Client: The target is Bdf1p from Rhizophagus irregularis: MDLFTINLKLENNQYKNLKEFEKDIRLMFRNCYTYNDVKSKEYCSGEKLESIFNEKWNEKIILQDRQTRELRRTRE

The starting minibinder is: NKAIKAIEEALDYIIDEIEKKGGSSMRKYLKLLIRLLMIRERILEAEAKGEKVDKEEIEKEIEEILKEALQ

Computed backbone of the complex, before any changes:
Amino acid sequence: MDLFTINLKLENNQYKNLKEFEKDIRLMFRNCYTYNDVKSKEYCSGEKLESIFNEKWNEKIILQDRQTRELRRTRE
Amino acid sequence: NKAIKAIEEALDYIIDEIEKKGGSSMRKYLKLLIRLLMIRERILEAEAKGEKVDKEEIEKEIEEILKEALQ
């Protein structure tokens, strides 16, 4: 899984929701770490990109979705 | 370096828009997010090879992405 593949899936409407998109992004990071040496530029670039993604995506997307689900559950 | 910083700032903005607007605009913002990441990879790959990037072209591409995000 890489950015090129994710872009193709996105252009072909292969993602029904943000969770499916996030799953492929997370797989891209894991593949980066599996196939590149920890000292490589590719590994370092992947770590920085994942840090940016976690900082922005986890705080803004994941936490917000979880709070919304809890509010619905408590009102039923 | 400056281009990378601009990309990171644009990523932050687009992720904010995904959180705020959601639903019907999701695919639009995800496409813009992926375009920014692909530009970042192009810059980093060129720098690793010691090749020069066309900074004016890169800045234009980022500006076009941000204009589309504002629509």

Consultant: Every structure and binding effect discussed here is computed, not measured.

Client: The first variant changes the binder's second helix: R to Q at position 27, K to S at 31 and E to M at 45. The arginine touches target L10 and N13, the lysine touches L10 and pairs with E11, and the glutamate has no steady partner.

Consultant: It is expected to be a much stronger binder and becomes the reference. Glutamine adds a hydrogen bond to target L10's backbone, and methionine lies against K41, E42 and S45. These gains may outweigh the lost salt bridge.

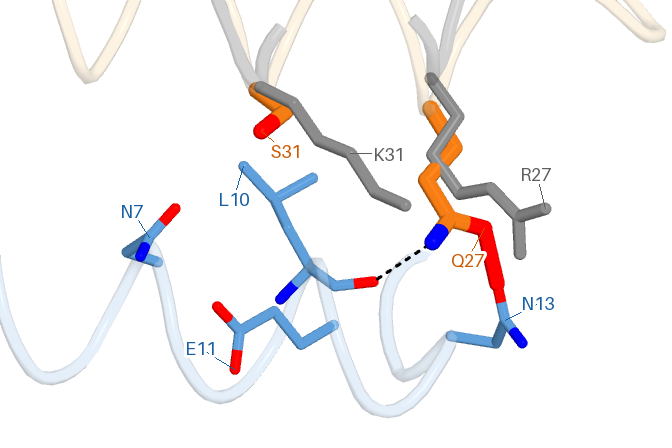
R to Q at 27 and K to S at 31 near N7, L10, E11 and N13, with old side chains gray, new ones orange and target residues blue. Each close-up shows one of several predicted models, with close polar atoms joined by dashes; a bond that most other predictions lack is treated as absent in the text.

Client: Keeping bare numbers for the binder and lettered ones for the target, what about E to M at position 8 and I to M at 15, in the first helix, plus L to A at 33? They respectively pair with K56, touch K56, W57, K60 and I61, and touch F21 and W57.

Consultant: This is computed to be very unfavorable, with no reliable placement. Alanine may leave a hollow beside the aromatic rings.

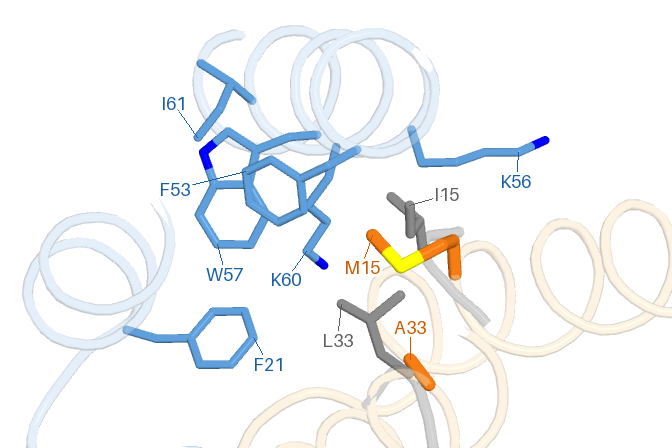
I to M at 15 and L to A at 33 near F21, K56 and W57.

Client: Next are E to D at position 19, L to Y at 33 and A to V at 48. The originals touch I61, the F21 and W57 rings, and K41, respectively.

Consultant: The variant is expected to be a weaker binder. Aspartate hydrogen-bonds to Q64, while tyrosine trades F21 for F53, perhaps bringing its hydroxyl somewhere too oily.

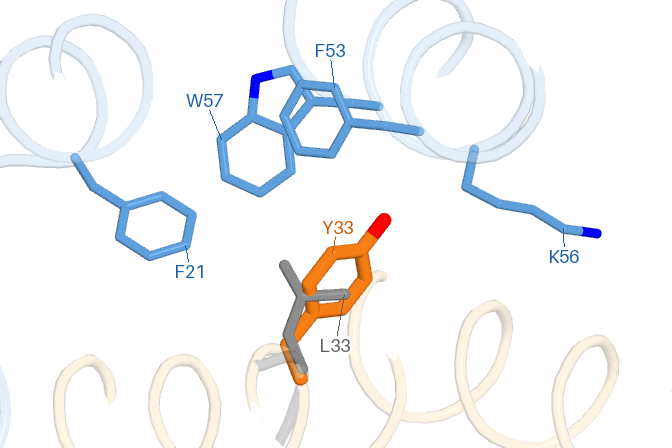
L to Y at 33 near F21, F53 and W57.

Client: Consider I to E at position 18, Q to L at 27, L to W at 33 and L to Y at 37. Currently 18 touches L18, 27 bonds to L10 and N13, 33 touches F21 and W57, and 37 touches L3.

Consultant: A far weaker binder is expected, without a dependable pose. Crowding, lost hydrogen bonds or charge beside L18 could each contribute.

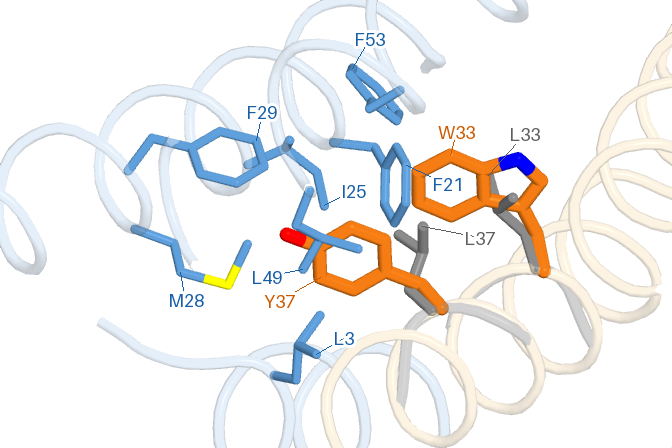
L to W at 33 and L to Y at 37, overlaid on the reference pose near L3, F21 and F53.

Client: And I to E at position 15, E to D at 41 and M to D at 45? Isoleucine sits among K56, W57, K60 and I61, glutamate against L49, and methionine against K41, E42 and S45.

Consultant: The set is computed to be strongly unfavorable, and its placement is uncertain. Despite nearby lysines, acids probably replace nonpolar packing poorly.

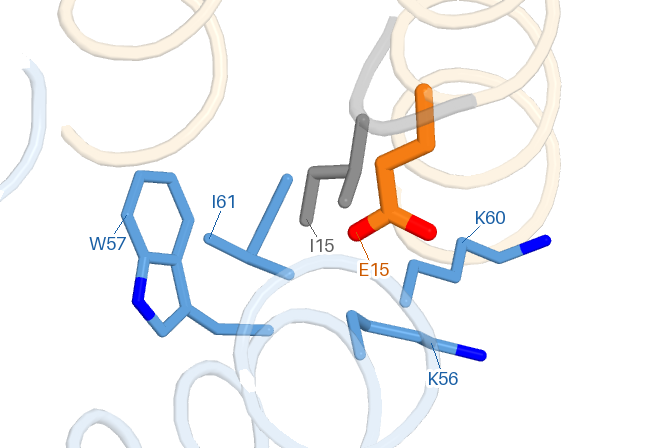
I to E at 15, overlaid on the reference pose near K56, W57, K60 and I61.

Client: Take E to D at position 8, L to F at 30, R to D at 40 and L to Q at 44. Now 8 pairs with K56; 30 touches L10, L18, F21 and W57; 40, L49 and I52; and 44, K48 and L49.

Consultant: It is expected to be a much weaker binder. Position 30 loses W57, 40 loses I52 and 44 loses L49, suggesting a thinner hydrophobic seal.

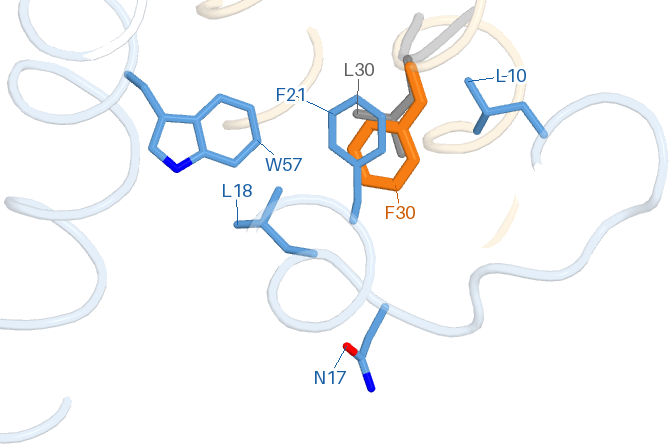
L to F at 30 near L10, L18, F21 and W57.

Client: What of E to N at position 19, L to F at 33, I to V at 34 and R to L at 40? Position 19 touches I61; 33, F21 and W57; 34, L3, I6, N7 and F21; and 40, L49 and I52.

Consultant: These are computed to be favorable, giving a new reference. Phenylalanine reaches F21, F53 and W57 together, valine meets N7, L10 and F21, and asparagine bonds to K60's backbone. Leucine keeps arginine's partners without its charge. Better hydrophobic fit is plausible, though no change is isolated.

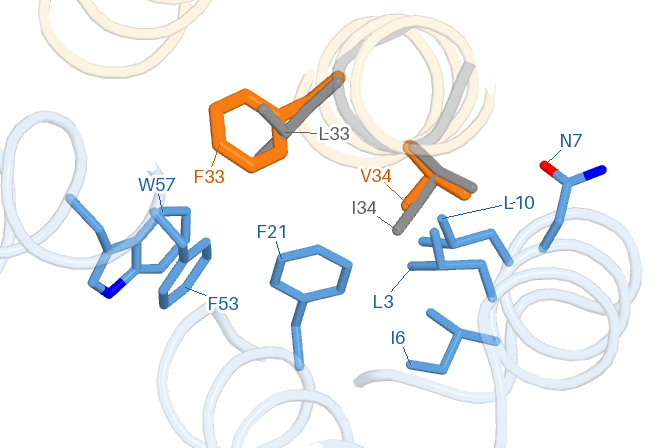
L to F at 33 and I to V at 34 near L10, F21, F53 and W57.

Client: How about I to A at position 4, which grazes I52, and V to L at 34, which touches N7, L10 and F21?

Consultant: Expect a weaker binder. Alanine has no steady partner, while leucine adds L3 and I6. The contacts don't explain the decline.

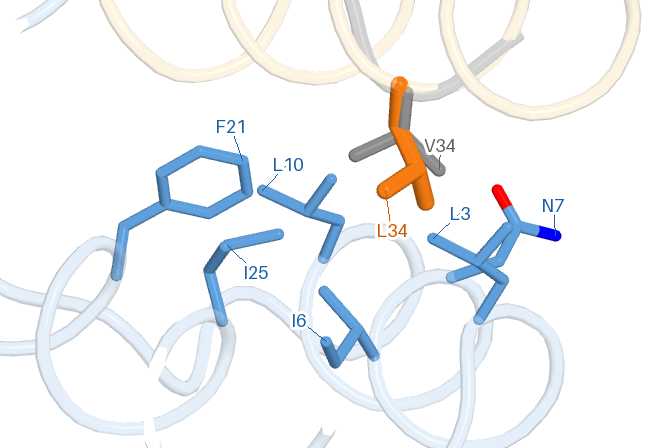
V to L at 34 near L3, I6, N7, L10 and F21.

Client: Then L to F at position 30, amid L10, L18, F21 and W57, with M to W at 45, beside K41 and E42?

Consultant: The pair is computed to be unfavorable. Tryptophan finds nothing new, and both 30 and 33 lose F21, so adjacent rings may interfere.

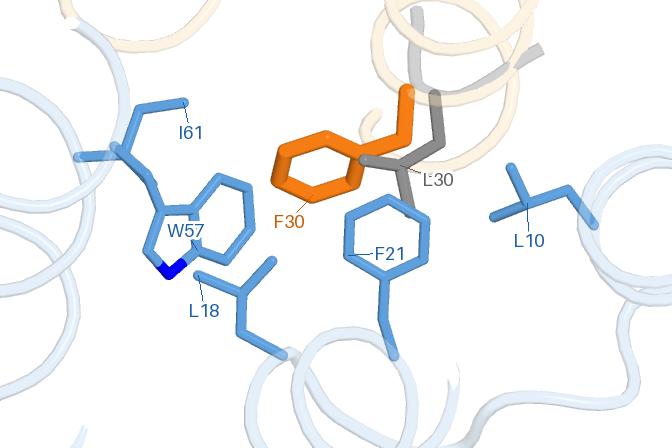
L to F at 30 near L10, L18, F21 and W57.

Client: Next come L to F at positions 37 and 40, L to S at 44 and M to R at 45. Position 37 touches L3; 40, L49 and I52; 44, K48 and L49; and 45, K41 and E42.

Consultant: A far weaker binder is expected. Both rings gain neighbors, but serine only brushes S45 and arginine has no lasting contact. Losing that end's grip may dominate.

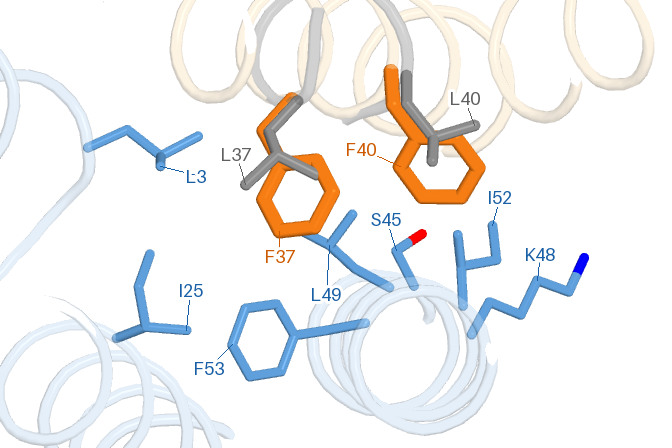
L to F at 37 and 40 near L3, L49, I52 and F53.

Client: Suppose E to Q at position 8, L to K at 30 and E to D at 47. Position 8 lies against K56 near acidic E55, 30 occupies its hydrophobic pocket, and 47 pairs with K48.

Consultant: That is computed to be unfavorable. Lysine loses W57 and brings charge among oily residues, while aspartate loses the salt bridge. Either could outweigh relieving repulsion from E55.

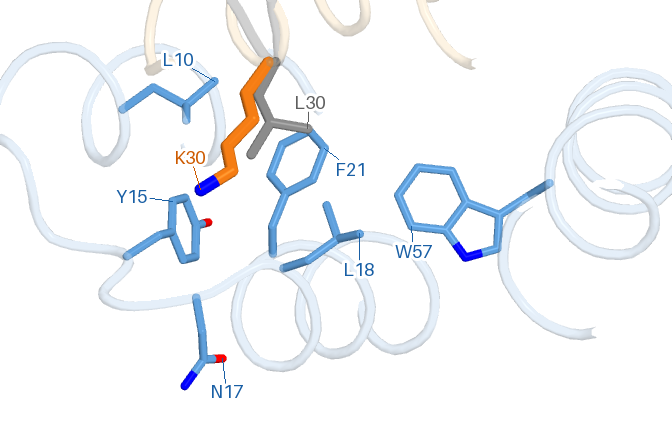
L to K at 30 near L10, L18, F21 and W57.

Client: What about E to D at position 8, Q to H at 27 and V to F at 34? They start against K56, bonded to L10's backbone, and against N7, L10 and F21, respectively.

Consultant: This variant is expected to be a weaker binder. Histidine loses the backbone bond. Phenylalanine adds L3, I6 and I25, but 37 and 38 lose L3, suggesting crowding.

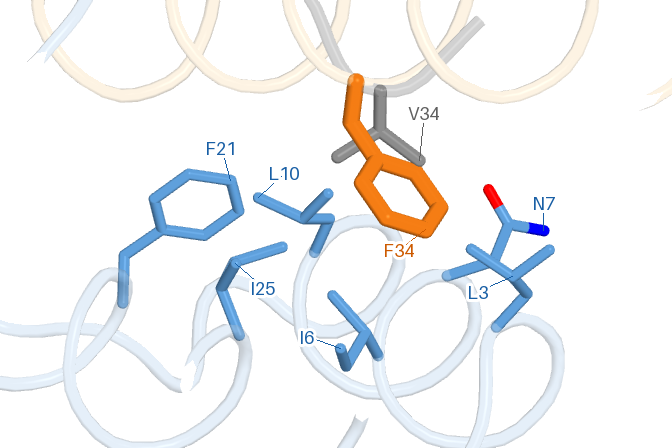
V to F at 34 near L3, I6, F21 and I25.

Client: And E to D at position 8, beside K56 and E55, with L to A at 44, against K48 and L49?

Consultant: Together they are computed to be unfavorable. Aspartate pairs with K56, but alanine loses L49, probably being too short.

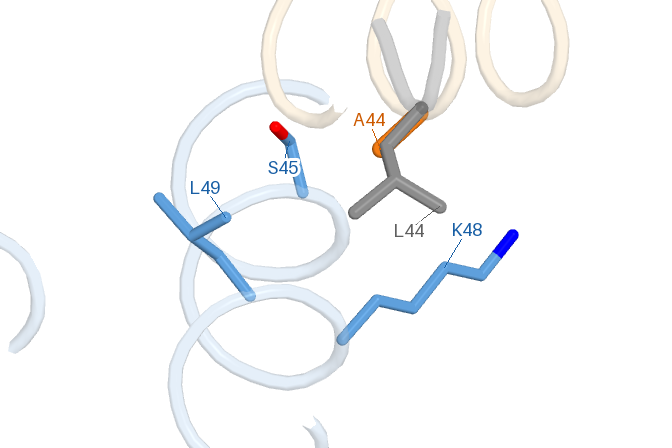
L to A at 44 near S45, K48 and L49.

Client: Consider L to Y at position 30, touching L10, L18, F21 and W57, and E to V at 41, touching L3 and L49.

Consultant: The result is expected to be a weaker binder. Tyrosine bonds to L18's backbone but loses W57, and valine scarcely reaches either partner. The bond apparently cannot repay the lost packing.

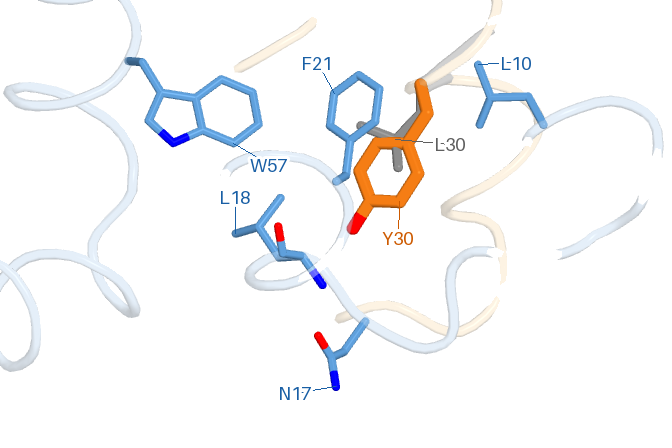
L to Y at 30 near L10, L18, F21 and W57.

Client: Now E to D at position 8, D to A at 12, Q to E at 27 and E to H at 47. Position 8 touches K56, 12 pairs with K56 and K60, 27 bonds to L10, and 47 pairs with K48.

Consultant: The combination is computed to be unfavorable. One salt bridge forms at 8, but those at 12 and 47 vanish, a likely cost. Glutamate also cannot donate glutamine's hydrogen bond.

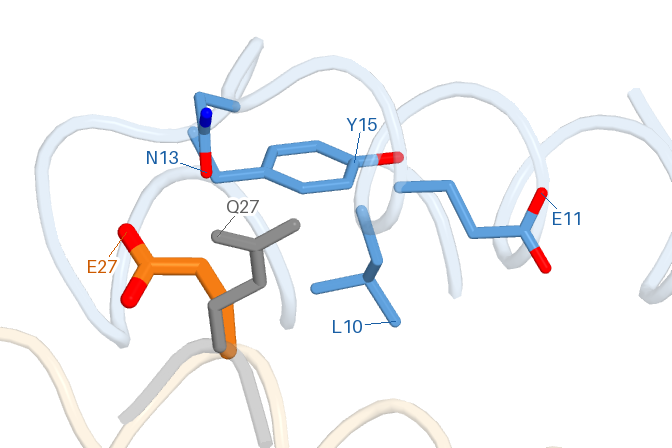
Q to E at 27 near L10, N13 and Y15.

Client: What about L to M at position 40, E to I at 41 and L to Q at 44? All touch L49, and respectively I52, L3 and K48.

Consultant: A weaker binder is expected. Methionine and isoleucine keep their partners, while glutamine exchanges its packing for a hydrogen bond to S45, probably a poor trade.

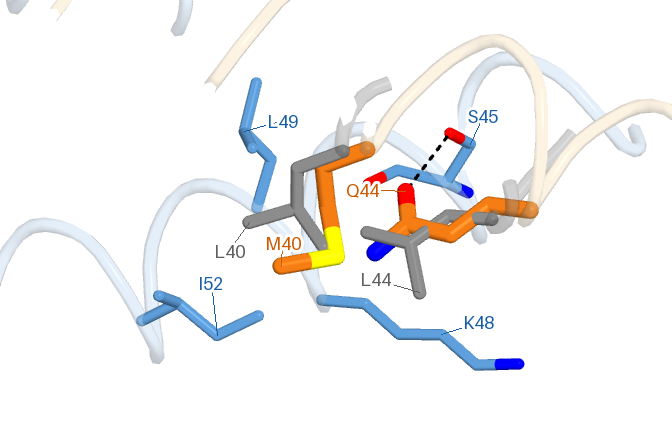
L to M at 40 and L to Q at 44 near S45, K48, L49 and I52.

Client: Take E to D at position 8, Q to E at 27, S to A at 31 and F to H at 33. Position 8 touches K56, 27 bonds to L10, 31 grazes N7 and L10, and 33 meets F21, F53 and W57.

Consultant: These are computed to be unfavorable. The L10 bond disappears, and histidine keeps all three aromatic neighbors but may be too polar for them.

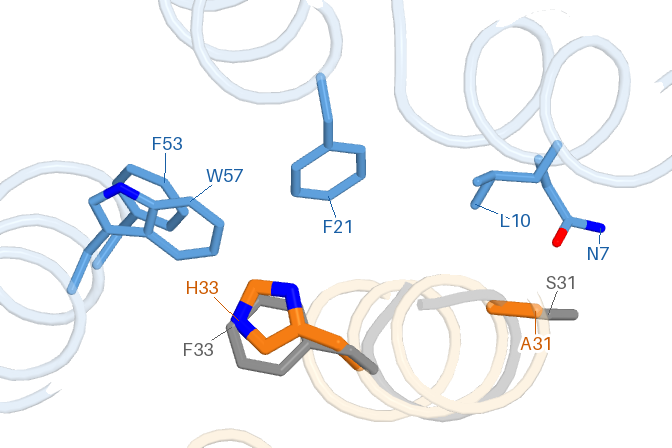
S to A at 31 and F to H at 33 near N7, F21, F53 and W57.

Client: How about L to T at position 11, against K56, and E to L at 41, against L3 and L49?

Consultant: It is expected to be a weaker binder. Threonine keeps K56, but 41 loses L3, and 27 switches from L10 to Y15, hinting at a shifted fit.

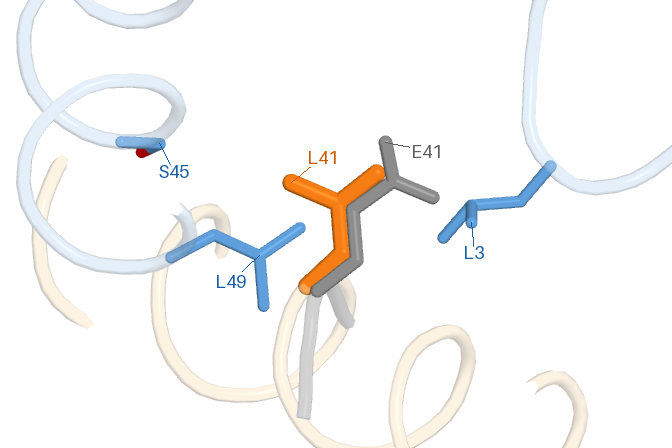
E to L at 41 near L3, S45 and L49.

Client: And I to L at position 15, touching K56, K60 and I61, with L to F at 44, touching K48 and L49?

Consultant: This pair is computed to be favorable and carried forward. Leucine adds W57, while phenylalanine adds S45 and I52, and a backbone hydrogen bond forms with S45. Fuller packing on both helices probably helps.

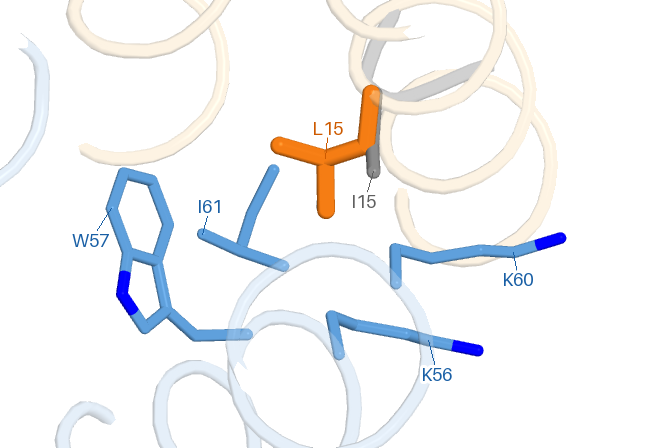
I to L at 15 near K56, W57, K60 and I61.

Client: Which design is best overall?

Consultant: That last variant, expected to be a far stronger binder than the start, with a confidently predicted interface: NKAIKAIEEALDYILDEINKKGGSSMQKYLSLFVRLLMILERIFMAEAKGEKVDKEEIEKEIEEILKEALQ

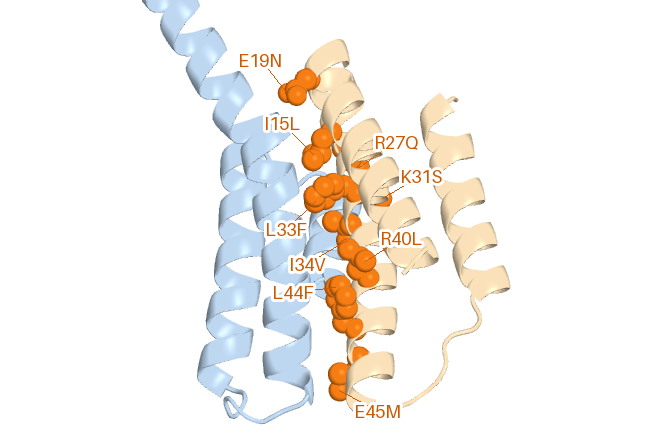
The final complex, with target pale blue, binder pale orange and changed side chains as orange spheres.

Client: What does this target want from a binder?

Consultant: The predictions favor a fitted hydrophobic core on the binder's second helix: leucine at 30 against target L10, L18 and F21, phenylalanine at 33 against F21, F53 and W57, and compact valine at 34. Leucines at 37 and 40 and phenylalanine at 44 cover target L49, with methionine at 45 beside K41. On the first helix, leucine at 15 meets W57 and I61.

Around the rim, they favor glutamine at 27 and asparagine at 19 for bonds to the target backbone, acids at 12 and 47 facing lysines, and glutamate retained at 8 and 41. They disfavor rings or charge at 30, polar rings at 33, extra bulk at 34, and small or polar residues at 44. Since changes always come in groups, each preference remains an inference.